# Nanobody designs against a carrier domain-containing protein

The target is a carrier domain-containing protein from Candidatus Uhrbacteria.

Target sequence: MVTRQKLVVELIELICTTLHLEDDKDFKIIETTGLFTDIGIDSLDEADLAMAIEERFGISVRTDEIPKASETTVSNLVDLVMAKLATKTS

Starting nanobody, numbered sequentially along the chain: QVQLQESGGGLVQAGGSLRLSCAASGRTSGLRYMGWFRQAPGKEREFVATVSLIAGAVVYADFVKGRFTLSRDNAKNMVYLQMNSLKPEDTAVYYCGATESPSPDIETNPDAYWGQGTQVTVSS

Predicted structure:
């Protein structure tokens, strides 16, 4: 069973590796980190992240399903993945 | 291969503190997560805390409620569990676990590495 807090940790690690952020020792990603405002992802980053999530979790994530509001955070992405996983294992 | 060695266990009075250490040695470059687990007599091993060695994010079991802090020192291949406000129900053997898996679920990974455990005893 995937707990939300373990998924948070797993997704943060996935974001770091997918976007090559592991070398930035002064940048810490937490649940409230903004995808667009803090990390600064673009449309290519969105596609890379969607593909990485699909590969890691065995779910389908289209790039248009990733929330696009400027205030979107890591927590919003965690909630999306949680919802998809719940329908996969029901 | 990877070897894990716990230290820092002991006897402490309720309300006291202990700091557990786990040293990883061997082929450690592939490790993704390290964490702490505990097992009291007659009970199943339970999750305490896990840290991503890549991202530094930490997850704690609900019963921790801010009393324990997990930290890491990647240069030394060490993780630490600072345990404060200890209660008699925290009495257990504490195990360090580590995995090369991208999943933080160390306890469900059959290829995970485990230490021998260190005893923590909290007296009333």
């Amino acid at each position: 069973m995937v707990t939300r807090q373990k998924l948070v940790v797993e997704l943060i690690e996935l974001i770091c590796t997918t976007l090559h952020l592991e070398d930035d020792k002064d940048f810490k990603i937490i649940e409230t980190t903004g995808l667009f405002t803090d990390i600064g992802i673009d449309s290519l980053d969105e596609a890379d992240l969607a593909m990485a999530i699909e590969e890691r979790f065995g779910i389908s994530v289209r790039t248009d399903e990733i929330p696009k509001a400027s205030e979107t955070t890591v927590s919003n992405l965690v909630d999306l993945v949680m919802a998809k996983l719940a329908t996969k294992t029901s | 291969q990877v070897q894990l060695q716990e230290s820092g266990g002991g006897l402490v009075q309720a309300g006291g503190s202990l700091r557990l250490s786990c040293a990883a040695s061997g082929r450690t470059s592939g490790l993704r997560y390290m964490g702490w687990f505990r097992q009291a007599p007659g009970k199943e091993r339970e999750f305490v805390a896990t840290v991503s060695l890549i991202a530094g994010a930490v997850v704690y079991a609900d019963f921790v409620k801010g009393r324990f802090t997990l930290s890491r020192d990647n240069a030394k291949n060490m993780v630490y569990l600072q345990m404060n406000s200890l209660k008699p129900e925290d009495t257990a053997v504490y195990y360090c676990g580590a995995t090369e898996s991208p999943s933080p679920d160390i306890e469900t990974n059959p290829d995970a590495y485990w230490g021998q455990g260190t005893q923590v005893t909290v007296s009333s």

All structures and binding outcomes here are computed predictions, not measurements.

## Design 1: A55→Y

The binder's A55, in CDR2, rests against target I12, E13 and C16. Does A55→Y weaken or strengthen the predicted association?

Result: It greatly weakens the predicted association. The model cannot place the binder reliably, perhaps because a ring overfills the space alanine occupies against the helix. The starting sequence remains the working design.

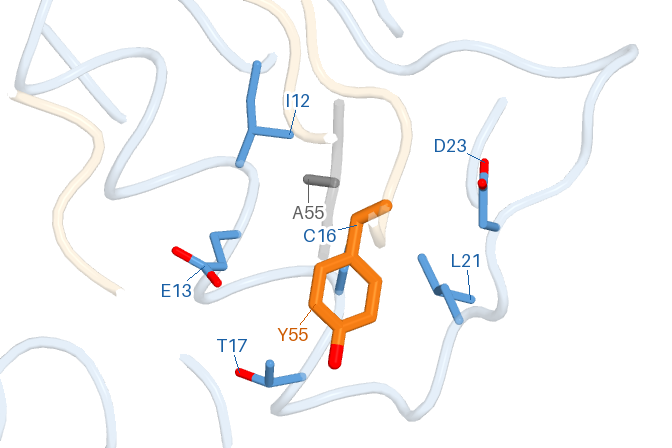
A55→Y near target I12, E13 and C16, with the old side chain gray, the new one orange and target residues blue. Throughout, dashed lines are the polar contacts of just the one model drawn; the text counts only contacts that most of the models share.

## Design 2: G30→S/V58→T/P104→I

In the binder, G30 (CDR1) has no stable contact, V58 (CDR2) grazes target V9, and P104 (CDR3) meets target K6 and E10. Should I prioritize this combination?

Result: There is no particular reason to; predicted binding is about the same, and the working design stands. I104 adds target V9 and a backbone hydrogen bond to E10, while S30 and T58 add nothing. Binder Y33 trades V9 for packing and a hydrogen bond with E13, so gains and losses may cancel.

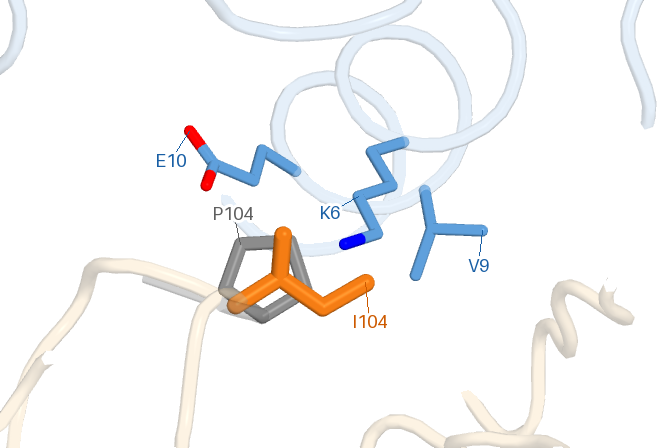
P104→I with target K6, V9 and E10.

## Design 3: R32→E/A55→W/P102→D

Binder R32 (CDR1) forms a salt bridge with target E13, A55 lies against I12, E13 and C16, and P102 (CDR3) touches target R56. Is this variant predicted to bind better or worse than the working design?

Result: Much worse in the prediction, with no dependable binding position. E32 may repel E13 and W55 may crowd the helix, but neither effect is isolated.

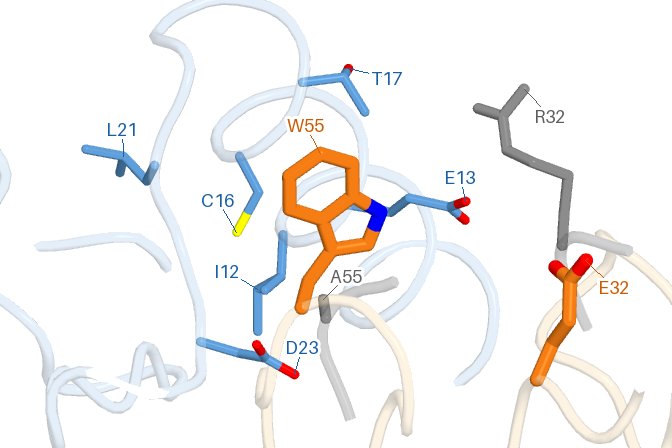
A55→W and R32→E near target I12, E13, C16 and T17.

## Design 4: V59→I

Binder V59, in CDR2, contacts target Q5, K6 and V9. Would one anticipate a fall in predicted binding from V59→I?

Result: Yes, predicted binding is far weaker. I59 keeps all three partners, and binder Y33 and Y60 gain hydrogen bonds to E13 and Q5. However, target K6 loses its contact with framework F47 and its salt bridge with binder E107, which may outweigh the gains.

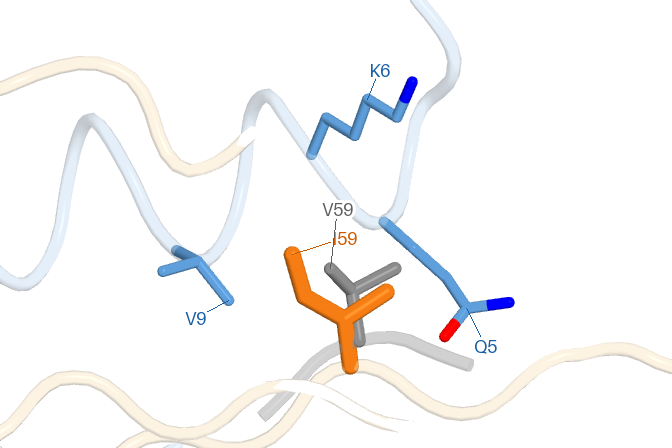
V59→I with target Q5, K6 and V9.

## Design 5: P102→I

Binder P102 sits against R56, on another target helix. Would you expect P102→I to help the binder engage?

Result: No, it is predicted to hinder engagement severely. I102 still meets R56, and binder Y33 gains contact with E13, so the contacts do not explain the drop.

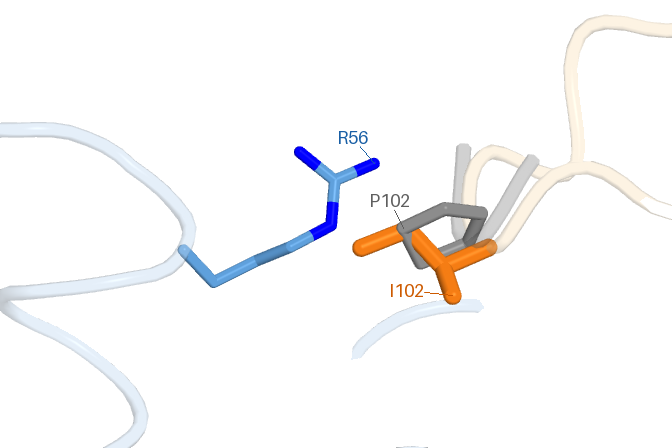
P102→I with target R56.

## Design 6: S52→L/V58→T/P104→I

Binder S52, in CDR2, only brushes target V9 and E13. V58 grazes V9, and P104 meets K6 and E10. What is the expected outcome?

Result: Binding is expected to improve. All three substitutions enter the working design. L52 nestles against V9, I12 and E13, I104 again adds V9 and the backbone bond to E10, and T58 stays peripheral. The binder shifts: its I54 exchanges E13 for C16, Y33 leaves V9, and F47 leaves K6. Comparison with design 2 suggests that leucine matters, plausibly by covering the hydrophobic V9 and I12.

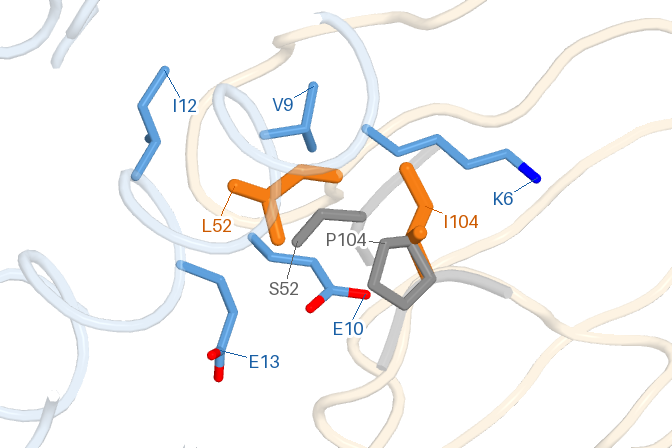
P104→I and S52→L with target K6, V9, E10, I12 and E13.

## Design 7: V59→A

In the new working design, V59 still touches target Q5, K6 and V9. Does V59→A weaken or strengthen the predicted association?

Result: It does neither and is not kept. A59 loses V9, and binder I104 loses its bond to E10. Possibly in compensation, binder F47 regains K6 and the P102 backbone hydrogen-bonds to R56.

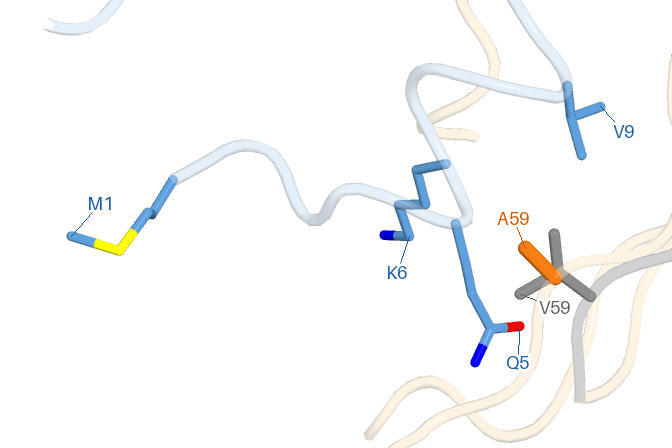
V59→A with target Q5, K6 and V9.

## Design 8: P102→T

Binder P102 still lies against target R56. Should I prioritize P102→T?

Result: Yes, predicted binding rises, and T102 joins the working design. It keeps the R56 contact, while binder V59 loses V9. No new contact explains the gain. A small polar side chain may suit the charged arginine better than the isoleucine of design 5, though the backgrounds differ.

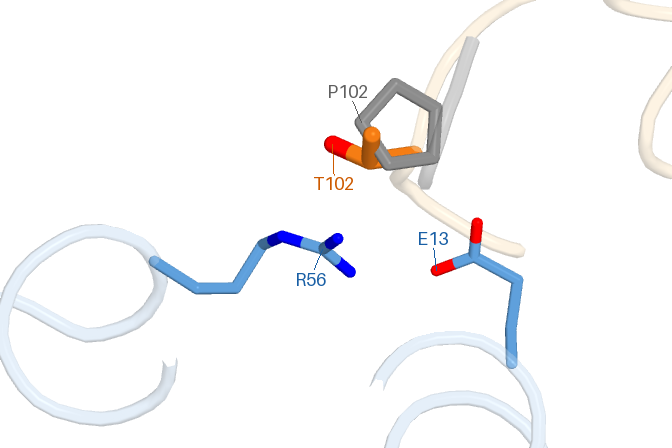
P102→T with target E13 and R56.

## Design 9: L52→F/A55→Y/I104→H

Binder L52 covers target V9, I12 and E13, and A55 now only skims I12 and C16. I104 contacts K6, V9 and E10, with a backbone bond to E10. Is this variant worth ordering over the working design?

Result: No, predicted binding drops sharply, and no credible complex emerges. Three rings may be too bulky for this helix face. Y55 could suffice alone, given design 1.

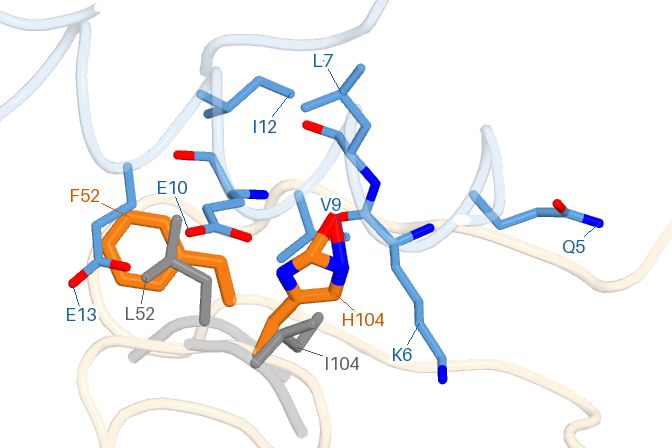
I104→H and L52→F near target K6, V9, E10, I12 and E13.

## Design 10: R32→M/L52→Y/S103→T

Binder R32 pairs with target E13, L52 covers V9, I12 and E13, and S103 (CDR3) lightly touches E10. Would one anticipate lower predicted affinity from this combination?

Result: Yes, the predicted affinity is much lower. M32 touches E13 without a salt bridge, and T103 stays marginal. Y52 gives up V9 for C16, while binder V59 regains V9. A poorly fitting ring at 52 is a plausible cause, but is not isolated.

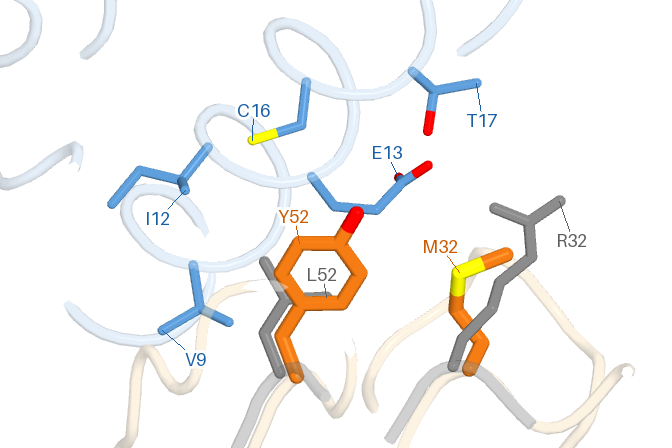
L52→Y and R32→M with target V9, I12, E13 and C16.

## Design 11: I104→L

Binder I104 rests on target K6, V9 and E10 and bonds to E10 through its backbone. Would you expect I104→L to help?

Result: No, it is expected to hinder engagement. L104 keeps these contacts, and binder Y60 adds a backbone bond to Q5, so contacts offer no explanation. Isoleucine's branching near the backbone may simply fit better.

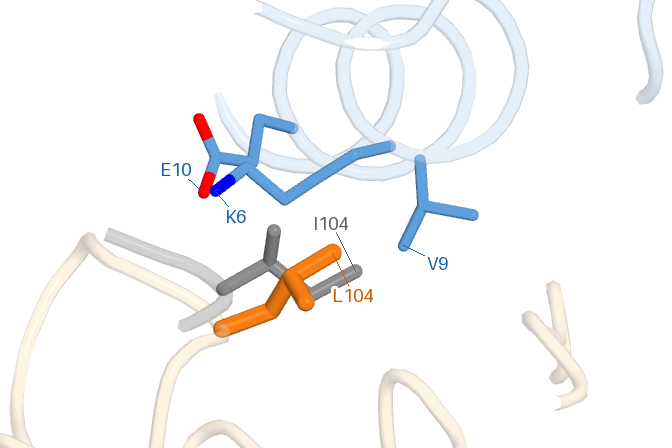
I104→L with target K6, V9 and E10.

## Design 12: V59→L

Binder V59 now contacts only target Q5 and K6. What is the expected outcome of V59→L?

Result: Predicted binding is essentially unchanged, so V59 stays. L59 keeps both partners, and binder D105 gains packing against K6. With alanine also tolerated, size seems to matter little in these later backgrounds.

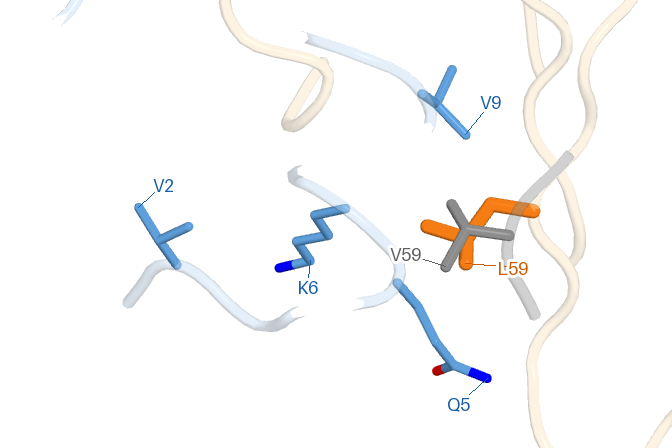
V59→L with target Q5, K6 and V9.

## Design 13: I104→K

Binder I104 lies across target K6, V9 and E10. Does I104→K weaken or strengthen the predicted association?

Result: It drastically weakens the modelled association, leaving the binder's placement uncertain. Although lysine could in principle pair with E10, its charge probably sits badly beside K6 and the nonpolar V9.

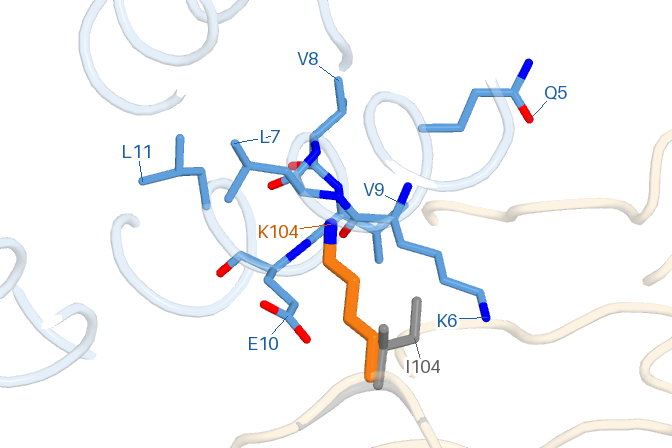
I104→K laid onto the working design's pose, near target K6, V9 and E10.

## Design 14: R32→L

Binder R32 makes a salt bridge with target E13. Should I prioritize R32→L?

Result: There is no particular reason to; predicted binding holds level, and R32 stays. L32 leans on E13 without pairing charges. The salt bridge therefore seems dispensable, which points suspicion in design 10 away from its loss.

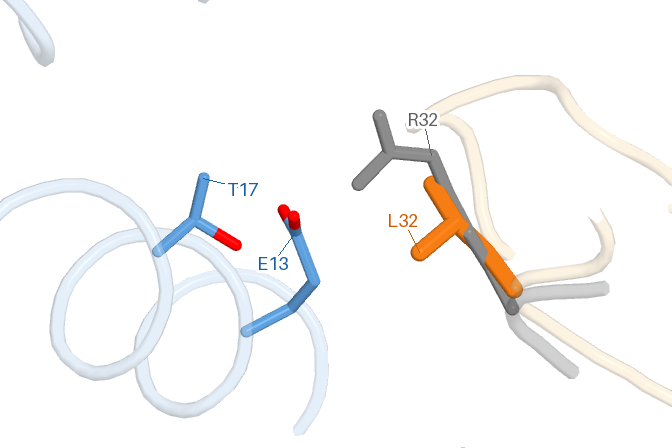
R32→L with target E13 and T17.

## Design 15: L52→R

Binder L52 fits against target V9, I12 and E13. Is the L52→R variant predicted to bind better or worse than the working design?

Result: Far worse, by prediction, and the model settles on no trustworthy arrangement. Despite the nearby E13, a long charged side chain probably suits V9 and I12 poorly.

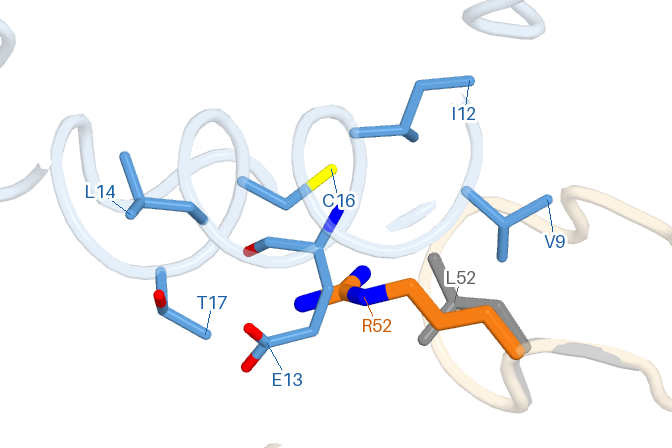
L52→R laid onto the working design's pose, near target V9, I12 and E13.

## Design 16: A55→V

Binder A55 makes only light contact with target I12 and C16. Would one anticipate a fall in predicted binding from A55→V?

Result: No, comparable binding is predicted, and A55 stays. V55 touches the same residues just as lightly, suggesting room for modest growth.

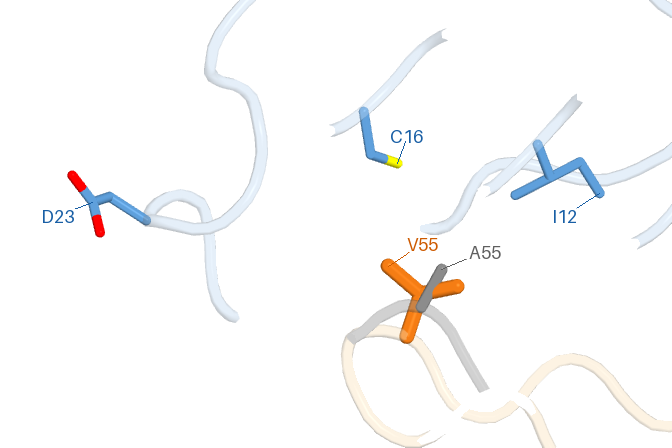
A55→V with target I12, C16 and D23.

## Design 17: L52→S

Binder L52 contacts target V9, I12 and E13, and this substitution restores the starting residue. Would you expect it to help?

Result: No, it is predicted to hinder engagement. S52 loses I12 and scarcely reaches V9 and E13. Binder I54 regains E13 and T17, and A55 closes on I12, apparently without making up the loss. This isolates leucine's contribution, which is probably hydrophobic packing.

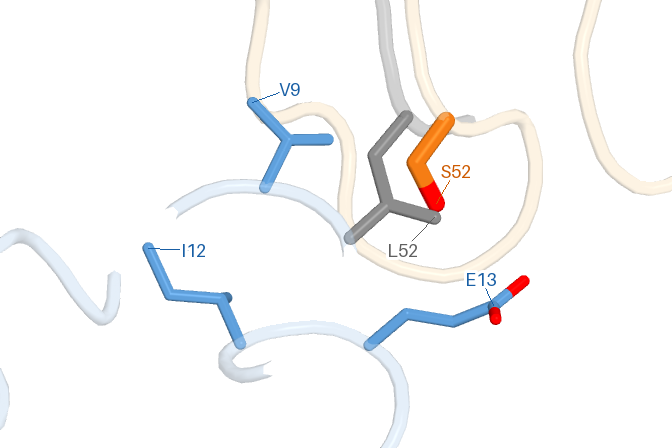
L52→S with target V9, I12 and E13.

## The overall best design

Design 8, carrying S52→L/V58→T/P102→T/P104→I, is best. It is predicted to bind better than the start, with moderate confidence in its interface.

Final sequence: QVQLQESGGGLVQAGGSLRLSCAASGRTSGLRYMGWFRQAPGKEREFVATVLLIAGATVYADFVKGRFTLSRDNAKNMVYLQMNSLKPEDTAVYYCGATESTSIDIETNPDAYWGQGTQVTVSS

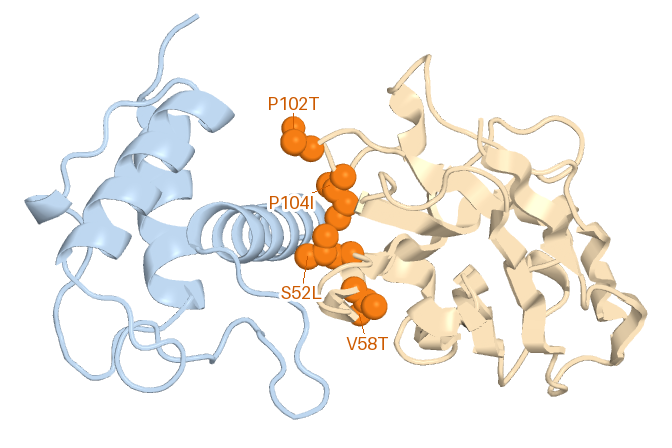
The final complex, with the target pale blue, the binder pale orange and the substituted side chains as orange spheres.

## What this target wants from a binder

The predictions favor aliphatic side chains against the target helix running from Q5 to C16. Binder L52 covers V9, I12 and E13, and outperforms serine and arginine. Binder I104 covers K6, V9 and E10, bonds to E10 through its backbone, and outperforms leucine and lysine. Beside target R56, the predictions favor small, polar threonine at binder position 102.

Binder F47 and D105 hold target K6, while I54 meets C16 and A57 meets V9, though none is varied here. Position 32 accepts arginine or leucine, 55 accepts alanine or valine, and 59 accepts alanine, valine or leucine in the later backgrounds. T58 has no demonstrated benefit.

The predictions argue against positive charge at 52 or 104, large rings at 55 and, in the starting background, isoleucine at 59 or 102. Rings at 52 and 104 are also suspect, although they appear only alongside other substitutions.